# Mutations in an antibody Fv modelled against a DUF504 protein

An isoleucine on one strand of the target lay where the antibody's heavy and light chains converged, and both packed against it. The target was a DUF504 domain-containing protein from Chloroflexota, possibly a single domain of it. All structures and binding outcomes here came from a predictive model, not from experiment.

Target sequence: MITLLVHINNAEPIKLDVDTVPEPTDSVLIGKNPREKTEREVGWIEDGVTTIVLPWHRINYIEILPAPSDETEFPMPFRDS

Starting Fv: VH: EVQLVQSGAEVKKPGSSVKVSCKASGYSFPTDAISWVRQAPGQGLEWMGVIILIFDTINYAQKFQGRVTITADESTSTAYMELSSLRSEDTAVYYCARKPILAWKSVTYWGQGTLVTVSS VL: NFMLTQPHSVSESPGKTVTISCTRSSGLIKLYYVQWYQQRPGSAPTTVIYEYKNRPSGVPDRFSGSIDSSSNSASLTISGLKTEDEADYYCQSAGGQLNPGVFGGGTKLTVL

In silico complex, binder last:
């Protein structure tokens, strides 16, 4: 499970969980469990929503967050493998 | 319950084309990743390509680029794979496989397979 | 472009545990989800593990999936082996969120 911090146009960034990082050839970003950076619910997302689809034009940039507890590898994985 | 029903077995001559159909039962057809996978006799699974209607996505394996065309008809929930310029080495069982991209449980479901025999 | 490498065959006795490896040639396996499929002779494949470690309904909990970042591999582990587990097993790893990716070469499991 990979957590992304997604910086969206005209909104506070949100965290998404993904099983696969997006590739340049993906037409959208798909993520699960959308939440605020603070882990609170996102106010503009309907209650009970667990999957979100974002078109690239709504995204400024994405941070691939390091694993908090069980993996030591970071977004630059080829340095320390 | 998700079911994929494929068209029947075909015998083809070298140089011809084959078009295999895959009818899906389900409410989320445009959001499914429909892959085509083949298996030659005694061999492993070989990914051919994928279509996802809602995202306008069609990707082909490099080996089949130029010979394979994958299409889908949302109104009938049917995907198609057409392979042209057939050779004897294209003799295989052709599977469709469905992965629901937006579902909680994104389990891949497989069709029953379609035997295509290419012989003179 | 990447490849997935599996052992050609594995065998083990009923009641024991077997592990089948799947090594990704490029790109970190932890970043590209892995699926596992079982194929019995004359049948279509069926999913036994999706997205690294999740079991579809009806797949017994003796089937488990894991990854090892140091070897860049995924593993399918089958504990409490039964003769019905004798089949070919394939891994598949993603090429992107909208690209299910290629298959490993397959592993024939024999239960002796």
């Amino acid at each position: 499970m990979i957590t992304l911090l997604v910086h969206i146009n005209n909104a506070e960034p949100i965290k998404l969980d993904v099983d696969t990082v997006p590739e340049p050839t993906d037409s959208v970003l798909i993520g699960k469990n959308p939440r605020e950076k603070t882990e609170r619910e996102v106010g503009w997302i309907e209650d009970g929503v667990t999957t979100i689809v974002l078109p690239w034009h709504r995204i400024n940039y994405i941070e691939i967050l390091p694993a908090p507890s069980d993996e030591t590898e970071f977004p630059m994985p080829f340095r320390d493998s | 319950e998700v079911q994929l029903v494929q068209s029947g077995a075909e015998v083809k001559k070298p140089g011809s084309s084959v078009k295999v159909s895959c009818k899906a039962s389900g409410y989320s057809f445009p959001t499914d990743a429909i892959s085509w996978v083949r298996q030659a006799p005694g061999q492993g699974l070989e990914w051919m390509g994928v279509i996802i209607l809602i995202f306008d996505t069609i990707n082909y394996a490099q080996k089949f680029q130029g010979r394979v065309t994958i299409t889908a008809d949302e109104s009938t929930s049917t995907a198609y794979m057409e392979l042209s310029s057939l050779r004897s080495e294209d003799t295989a069982v052709y599977y469709c496989a469905r992965k629901p991209i937006l579902a909680w449980k994104s389990v891949t479901y497989w069709g029953q397979g379609t035997l295509v025999t290419v012989s003179s | 472009n990447f490849m997935l490498t599996q052992p050609h065959s594995v065998s083990e006795s009923p009641g024991k545990t077997v592990t089948i490896s799947c090594t990704r040639s490029s790109g970190l396996i932890k970043l590209y989800y892995v699926q596992w499929y079982q194929q019995r002779p004359g049948s279509a494949p069926t999913t036994v593990i999706y997205e690294y470690k999740n079991r579809p309904s009806g797949v017994p909990d003796r089937f488990s999936g894991s990854i090892d970042s140091s070897s860049n591999s995924a593993s399918l582990t089958i504990s409490g082996l039964k003769t019905e587990d004798e089949a070919d097993y394939y891994c598949q790893s993603a090429g992107g969120q909208l690209n299910p990716g290629v298959f490993g070469g397959g592993t024939k499991l024999t239960v002796l």

Antibody residues carry the prefix H: or L: and are numbered sequentially along each chain; target residues have no prefix. At the start, H:F55, H:L102 and L:Q97 touched that isoleucine, I30, while CDR-L1 ran along the target loop from D19 to E23. Each candidate was built on and compared with the reference, the best design up to that point.

## L:N54K

L:N54K was predicted to impair binding. The CDR-L2 asparagine had no consistent contact with the target, yet with lysine there the model could not place the antibody reliably. The contacts did not explain the loss, and asparagine was kept.

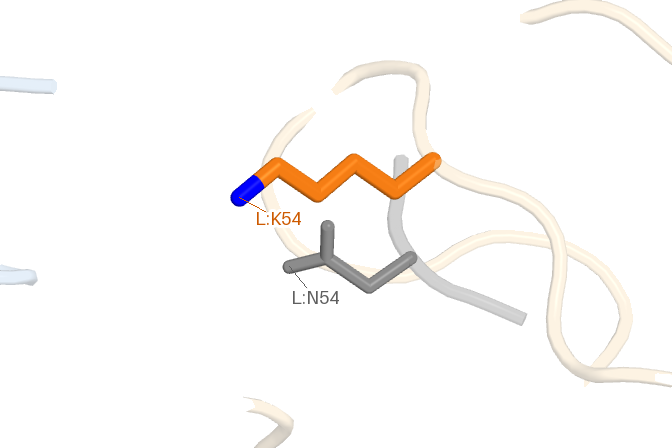
L:N54K is shown with the old side chain gray and the new one orange; target residues, blue in other close-ups, are too distant to appear. Each close-up shows one of several predicted models, with close polar atoms joined by dashes; the text goes by what most predictions agree on, which may be fewer bonds.

## H:P30I

H:P30I left predicted binding about the same. Neither proline nor isoleucine at this CDR-H1 position engaged the target steadily, which probably explained the indifference. The starting design remained the reference.

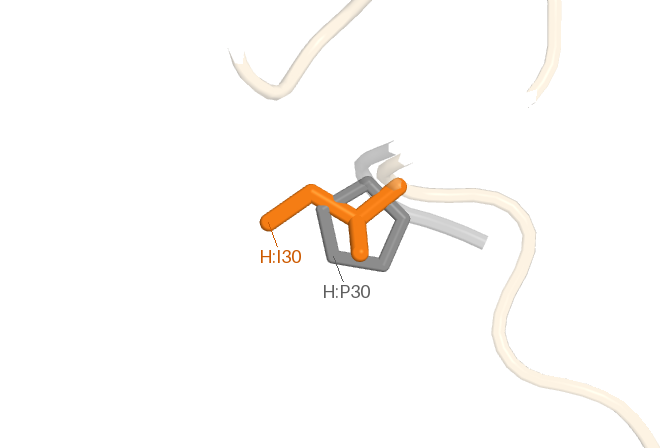
H:P30I is shown with no target residue near enough to draw.

## H:F55D

The H:F55D candidate was inferior by the score. In CDR-H2, phenylalanine had covered a hydrophobic patch made of V28, I30 and V53; with aspartate, no dependable complex emerged. A carboxylate gives up its water only at a cost, and these aliphatic side chains presumably offered nothing in return. The mutation was dropped.

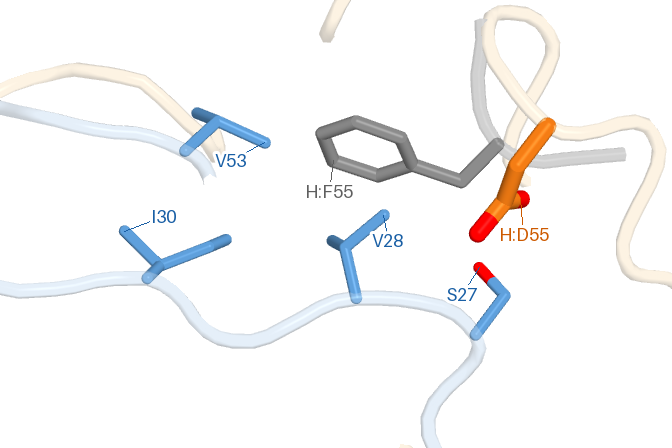
H:F55D is overlaid on the reference pose beside target S27, V28, I30 and V53.

## L:Q97W

With L:Q97W, the antibody was less likely to bind, by the model. The CDR-L3 glutamine had hydrogen-bonded to the backbone of T20 and I30 and rested against both residues and P22, while its own backbone bonded to D26. Tryptophan left the docking uncertain, probably because a bulky indole could not stand in for an amide that both donates and accepts hydrogen bonds. Glutamine stayed.

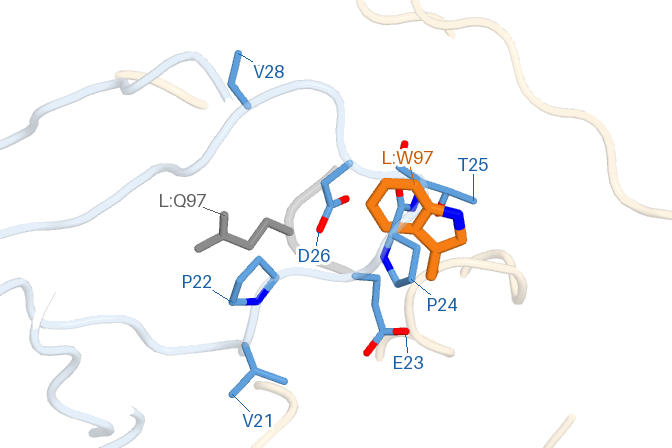
L:Q97W is overlaid on the reference pose with target V21 through D26 and V28.

## L:Y52F

L:Y52F was predicted to improve binding. This CDR-L2 ring only grazed D19, with or without its hydroxyl. The gains appeared elsewhere: L:Y33 formed a backbone-to-backbone hydrogen bond with D19, and L:A94 settled against T20. Removing the hydroxyl may have let the light chain sit more closely on the target loop. The candidate became the reference.

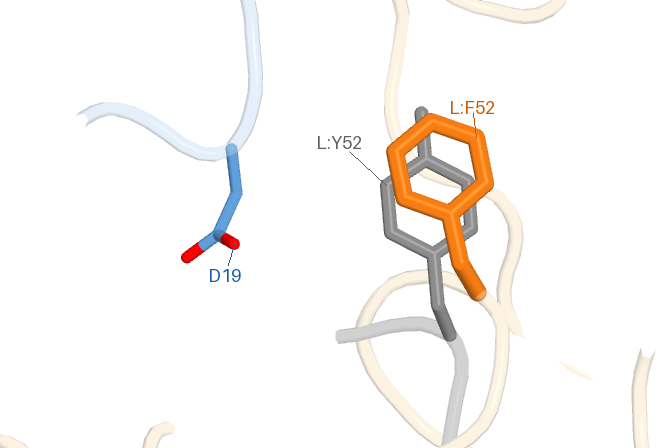
L:Y52F is shown next to target D19.

## L:G96V

The L:G96V candidate was predicted to bind far worse and was discarded. The CDR-L3 glycine had lightly brushed T20, V21, E23 and D26, and valine yielded no trustworthy arrangement of the complex. Faint contacts need not mean spare room. Glycine may have allowed a close approach, or a backbone conformation, that a branched side chain could not.

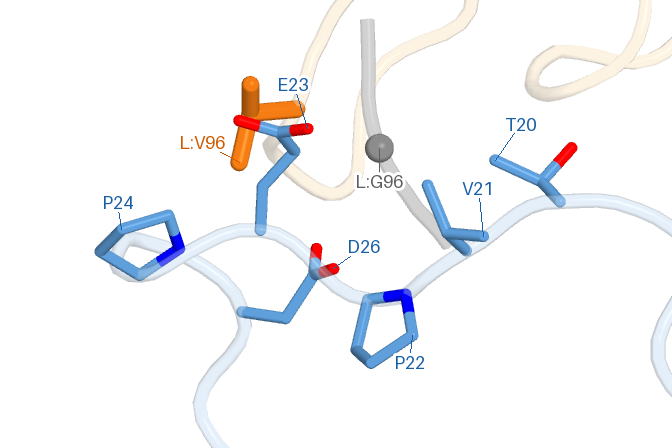
L:G96V is overlaid on the reference pose among target T20 through P24 and D26.

## L:E51G/L:G95A

The pair L:E51G/L:G95A was superior by the score. In CDR-L2, L:E51 had pressed against D19, bringing negative charges together, and glycine withdrew that contact. In CDR-L3, L:A95 skimmed E23 much as the glycine had.

Other contacts shifted too. H:T57 gained a hydrogen bond to S27, H:W104 met M1, and the backbone of H:L102 took over bonding to K32 from H:A103 and H:W104. L:Y33 lost its backbone bond with D19. Relief of charge repulsion was a plausible reason for the improvement, but neither mutation was tested alone. Both entered the reference, joining L:Y52F.

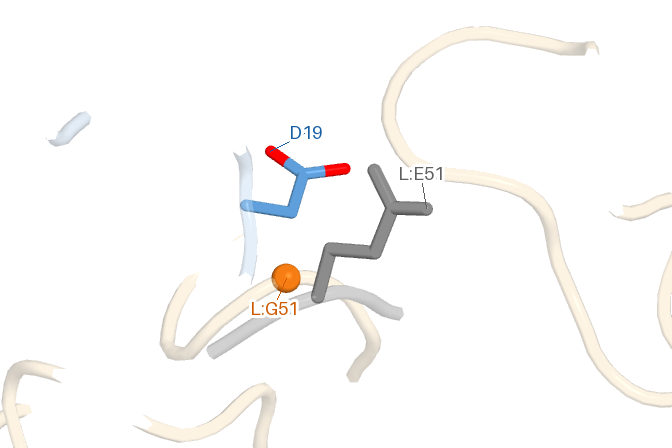
L:E51G is shown next to target D19.

## H:F55L/L:Y33L

Together, H:F55L/L:Y33L were predicted to impair binding. H:L55 still reached V28 but no longer I30 or V53. In CDR-L1, L:L33 preserved the tyrosine's packing against D19 and its backbone hydrogen bond to T20, while L:Q97 lost its packing with T20. Poorer coverage of the hydrophobic patch offered a likely explanation, although the two effects could not be separated. Neither mutation was retained.

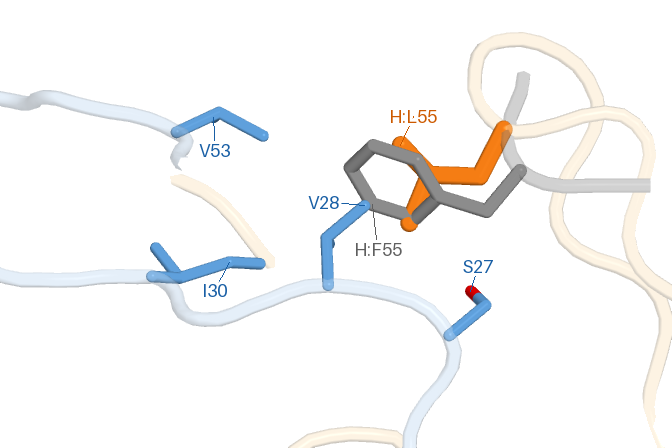
H:F55L is shown with target S27, V28, I30 and V53.

## L:G96S

L:G96S made binding much less likely, by the model. Where glycine had just touched T20, V21, E23 and D26, even a small polar side chain left the complex without a reliable pose. Taken with the valine result, this suggested that the position needed glycine's minimal size or its backbone freedom. The reference was unchanged.

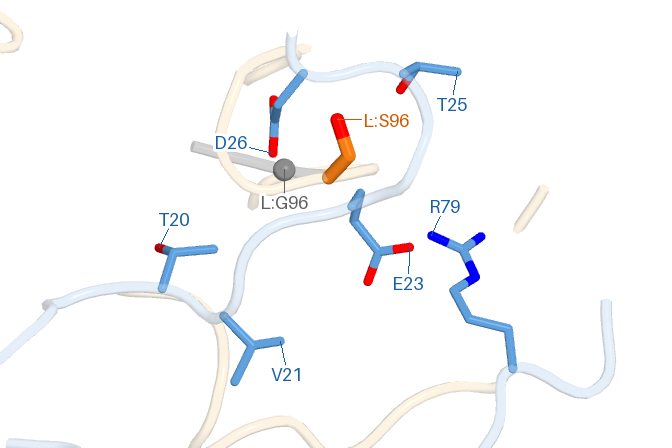
L:G96S is overlaid on the reference pose with target T20, V21, E23, T25, D26 and R79.

## L:L28I

By the score, L:L28I was about level with the reference. The CDR-L1 leucine had leaned on P75 and M76, near the end of the target sequence, whereas isoleucine made no lasting contact. That packing therefore seemed to contribute little. The mutation was not carried forward.

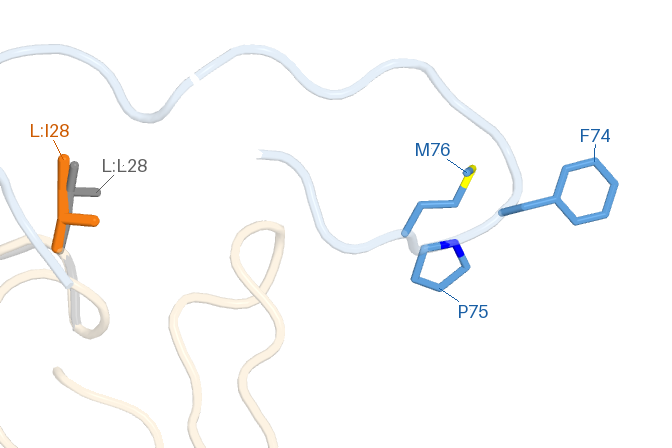
L:L28I is shown near target F74, P75 and M76.

## H:F55Y

H:F55Y was predicted to impair binding severely. Phenylalanine had lain across V28, I30 and V53, and adding one hydroxyl left the model unsure of the complex. The group may have been crowded, or buried without a hydrogen-bonding partner. Along with the aspartate and leucine candidates, this pointed to a preference for a large, wholly nonpolar side chain. Phenylalanine was kept.

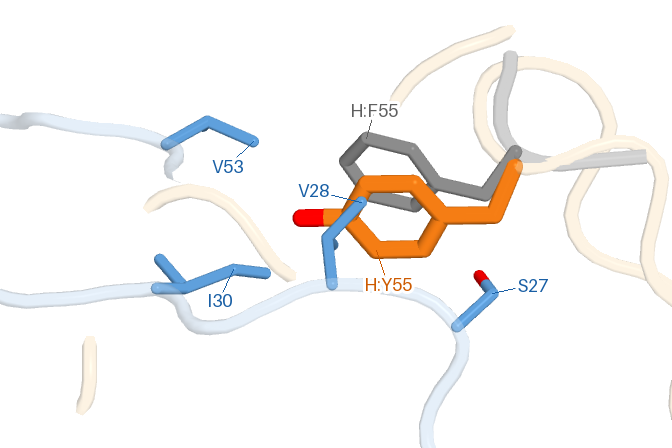
H:F55Y is overlaid on the reference pose beside target S27, V28, I30 and V53.

## L:Y33H/L:L98K

The L:Y33H/L:L98K candidate was far inferior by the score and was set aside. L:Y33 had contacted D19 and T20, while L:L98 in CDR-L3 had packed against D26 and S27 and bonded to D26 through its backbone. The double mutant could not be docked with confidence. Placing lysine near an aspartate thus guaranteed no benefit, though either mutation might have caused the loss.

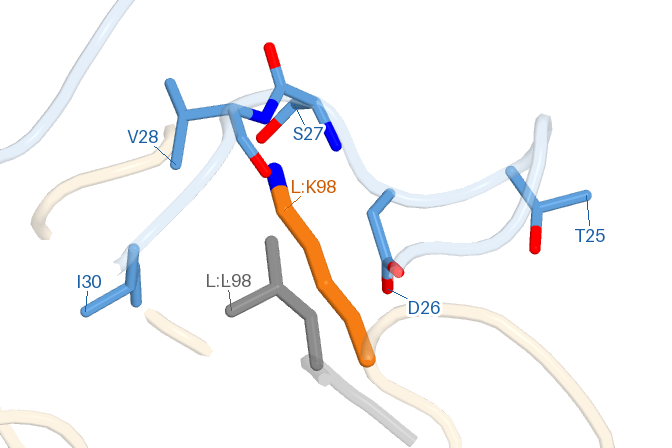
L:L98K is overlaid on the reference pose with target T25, D26, S27, V28 and I30.

## L:L31I

With L:L31I, the antibody was predicted to bind much worse. Like leucine, isoleucine at this CDR-L1 position packed against I2 and V21 and shared a backbone hydrogen bond with V21; it even added one from its backbone to T20. The contacts therefore did not account for the result. Branching next to the backbone may have fitted less comfortably, and leucine stayed.

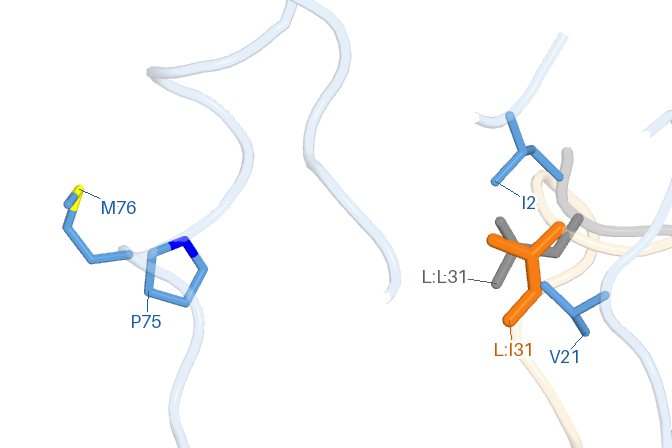
L:L31I is shown with target I2, V21, P75 and M76.

## H:I101G/L:L31M

H:I101G/L:L31M was far less likely to bind, by the model. H:I101 in CDR-H3 had only brushed I30, whereas L:L31 had sat against I2 and V21. No credible pose remained after the change. Glycine could have loosened CDR-H3, and flexible methionine could have fitted less well than leucine, but the pairing left the cause open. Both were rejected.

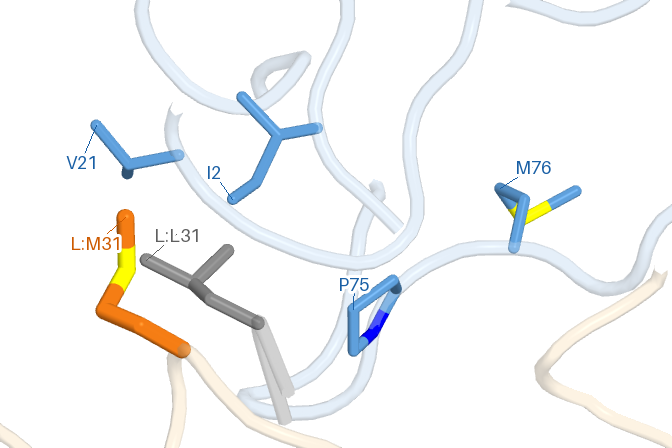
L:L31M is shown with target I2, V21, P75 and M76.

## L:Y33A

The L:Y33A candidate was predicted to bind better. Alanine kept the packing against D19 and the backbone hydrogen bond to T20, and it restored the backbone-to-backbone bond with D19. In the heavy chain, the backbones of H:A103 and H:W104 again bonded to K32 in place of H:L102. H:W104 moved from M1 to T50, and H:T57 lost its bond to S27.

This position appeared to work mainly through its backbone, which a small side chain may have let approach the target. Leucine and histidine, both larger than alanine, had been tried only alongside other mutations. L:Y33A joined the reference.

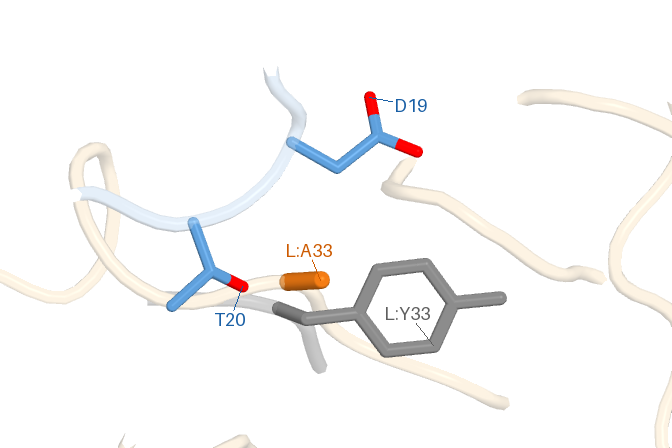
L:Y33A is shown beside target D19 and T20.

## L:L31I on the L:Y33A background

Repeated on the updated reference, L:L31I was inferior by the score. Isoleucine again preserved the packing with I2 and V21 and the backbone bond with V21, but the neighbouring L:Y32 lost its packing against V21. Losses on both backgrounds suggested that shape mattered here as well as hydrophobicity. Leucine was retained.

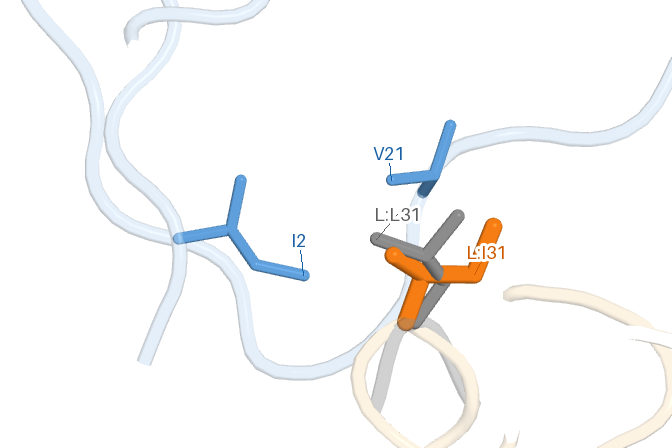
L:L31I is shown with target I2 and V21.

## L:Y33A/L:E51G/L:Y52F/L:G95A

The best design overall carried L:Y33A/L:E51G/L:Y52F/L:G95A, with an unchanged heavy chain. It was predicted to bind far better than the starting Fv, and its interface was modelled with confidence.

Final Fv: VH: EVQLVQSGAEVKKPGSSVKVSCKASGYSFPTDAISWVRQAPGQGLEWMGVIILIFDTINYAQKFQGRVTITADESTSTAYMELSSLRSEDTAVYYCARKPILAWKSVTYWGQGTLVTVSS VL: NFMLTQPHSVSESPGKTVTISCTRSSGLIKLYAVQWYQQRPGSAPTTVIYGFKNRPSGVPDRFSGSIDSSSNSASLTISGLKTEDEADYYCQSAAGQLNPGVFGGGTKLTVL

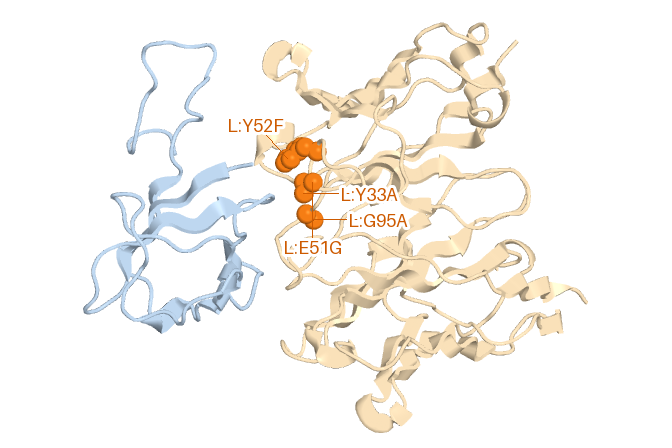
The whole final complex is shown with the target pale blue, the antibody pale orange and the side chains that differ from the start as orange spheres.

## What the predictions favored

The predictions favored nonpolar side chains of particular shapes at two places: H:F55 over V28, I30 and V53, and L:L31 against I2 and V21. They also favored glutamine at L:Q97, bridging the backbones of T20 and I30, with glycine beside it at L:G96. Further contacts came from L:Y32 at V21 and E23, L:L98 at D26, and H:L102 through H:W104 along I30, K32, T50 and T51, though no single mutation tested these.

Around D19 and T20, the model preferred less bulk and polarity: alanine at L:A33, bonding through its backbone, and a ring without a hydroxyl at L:F52. It also preferred L:G51 to an acid facing D19, a change assessed only together with L:A95.

The changes to avoid, by these predictions, were a charge or hydroxyl at H:F55, β-branching at L:L31, a side chain at L:G96, a bulky ring at L:Q97 and lysine at L:N54.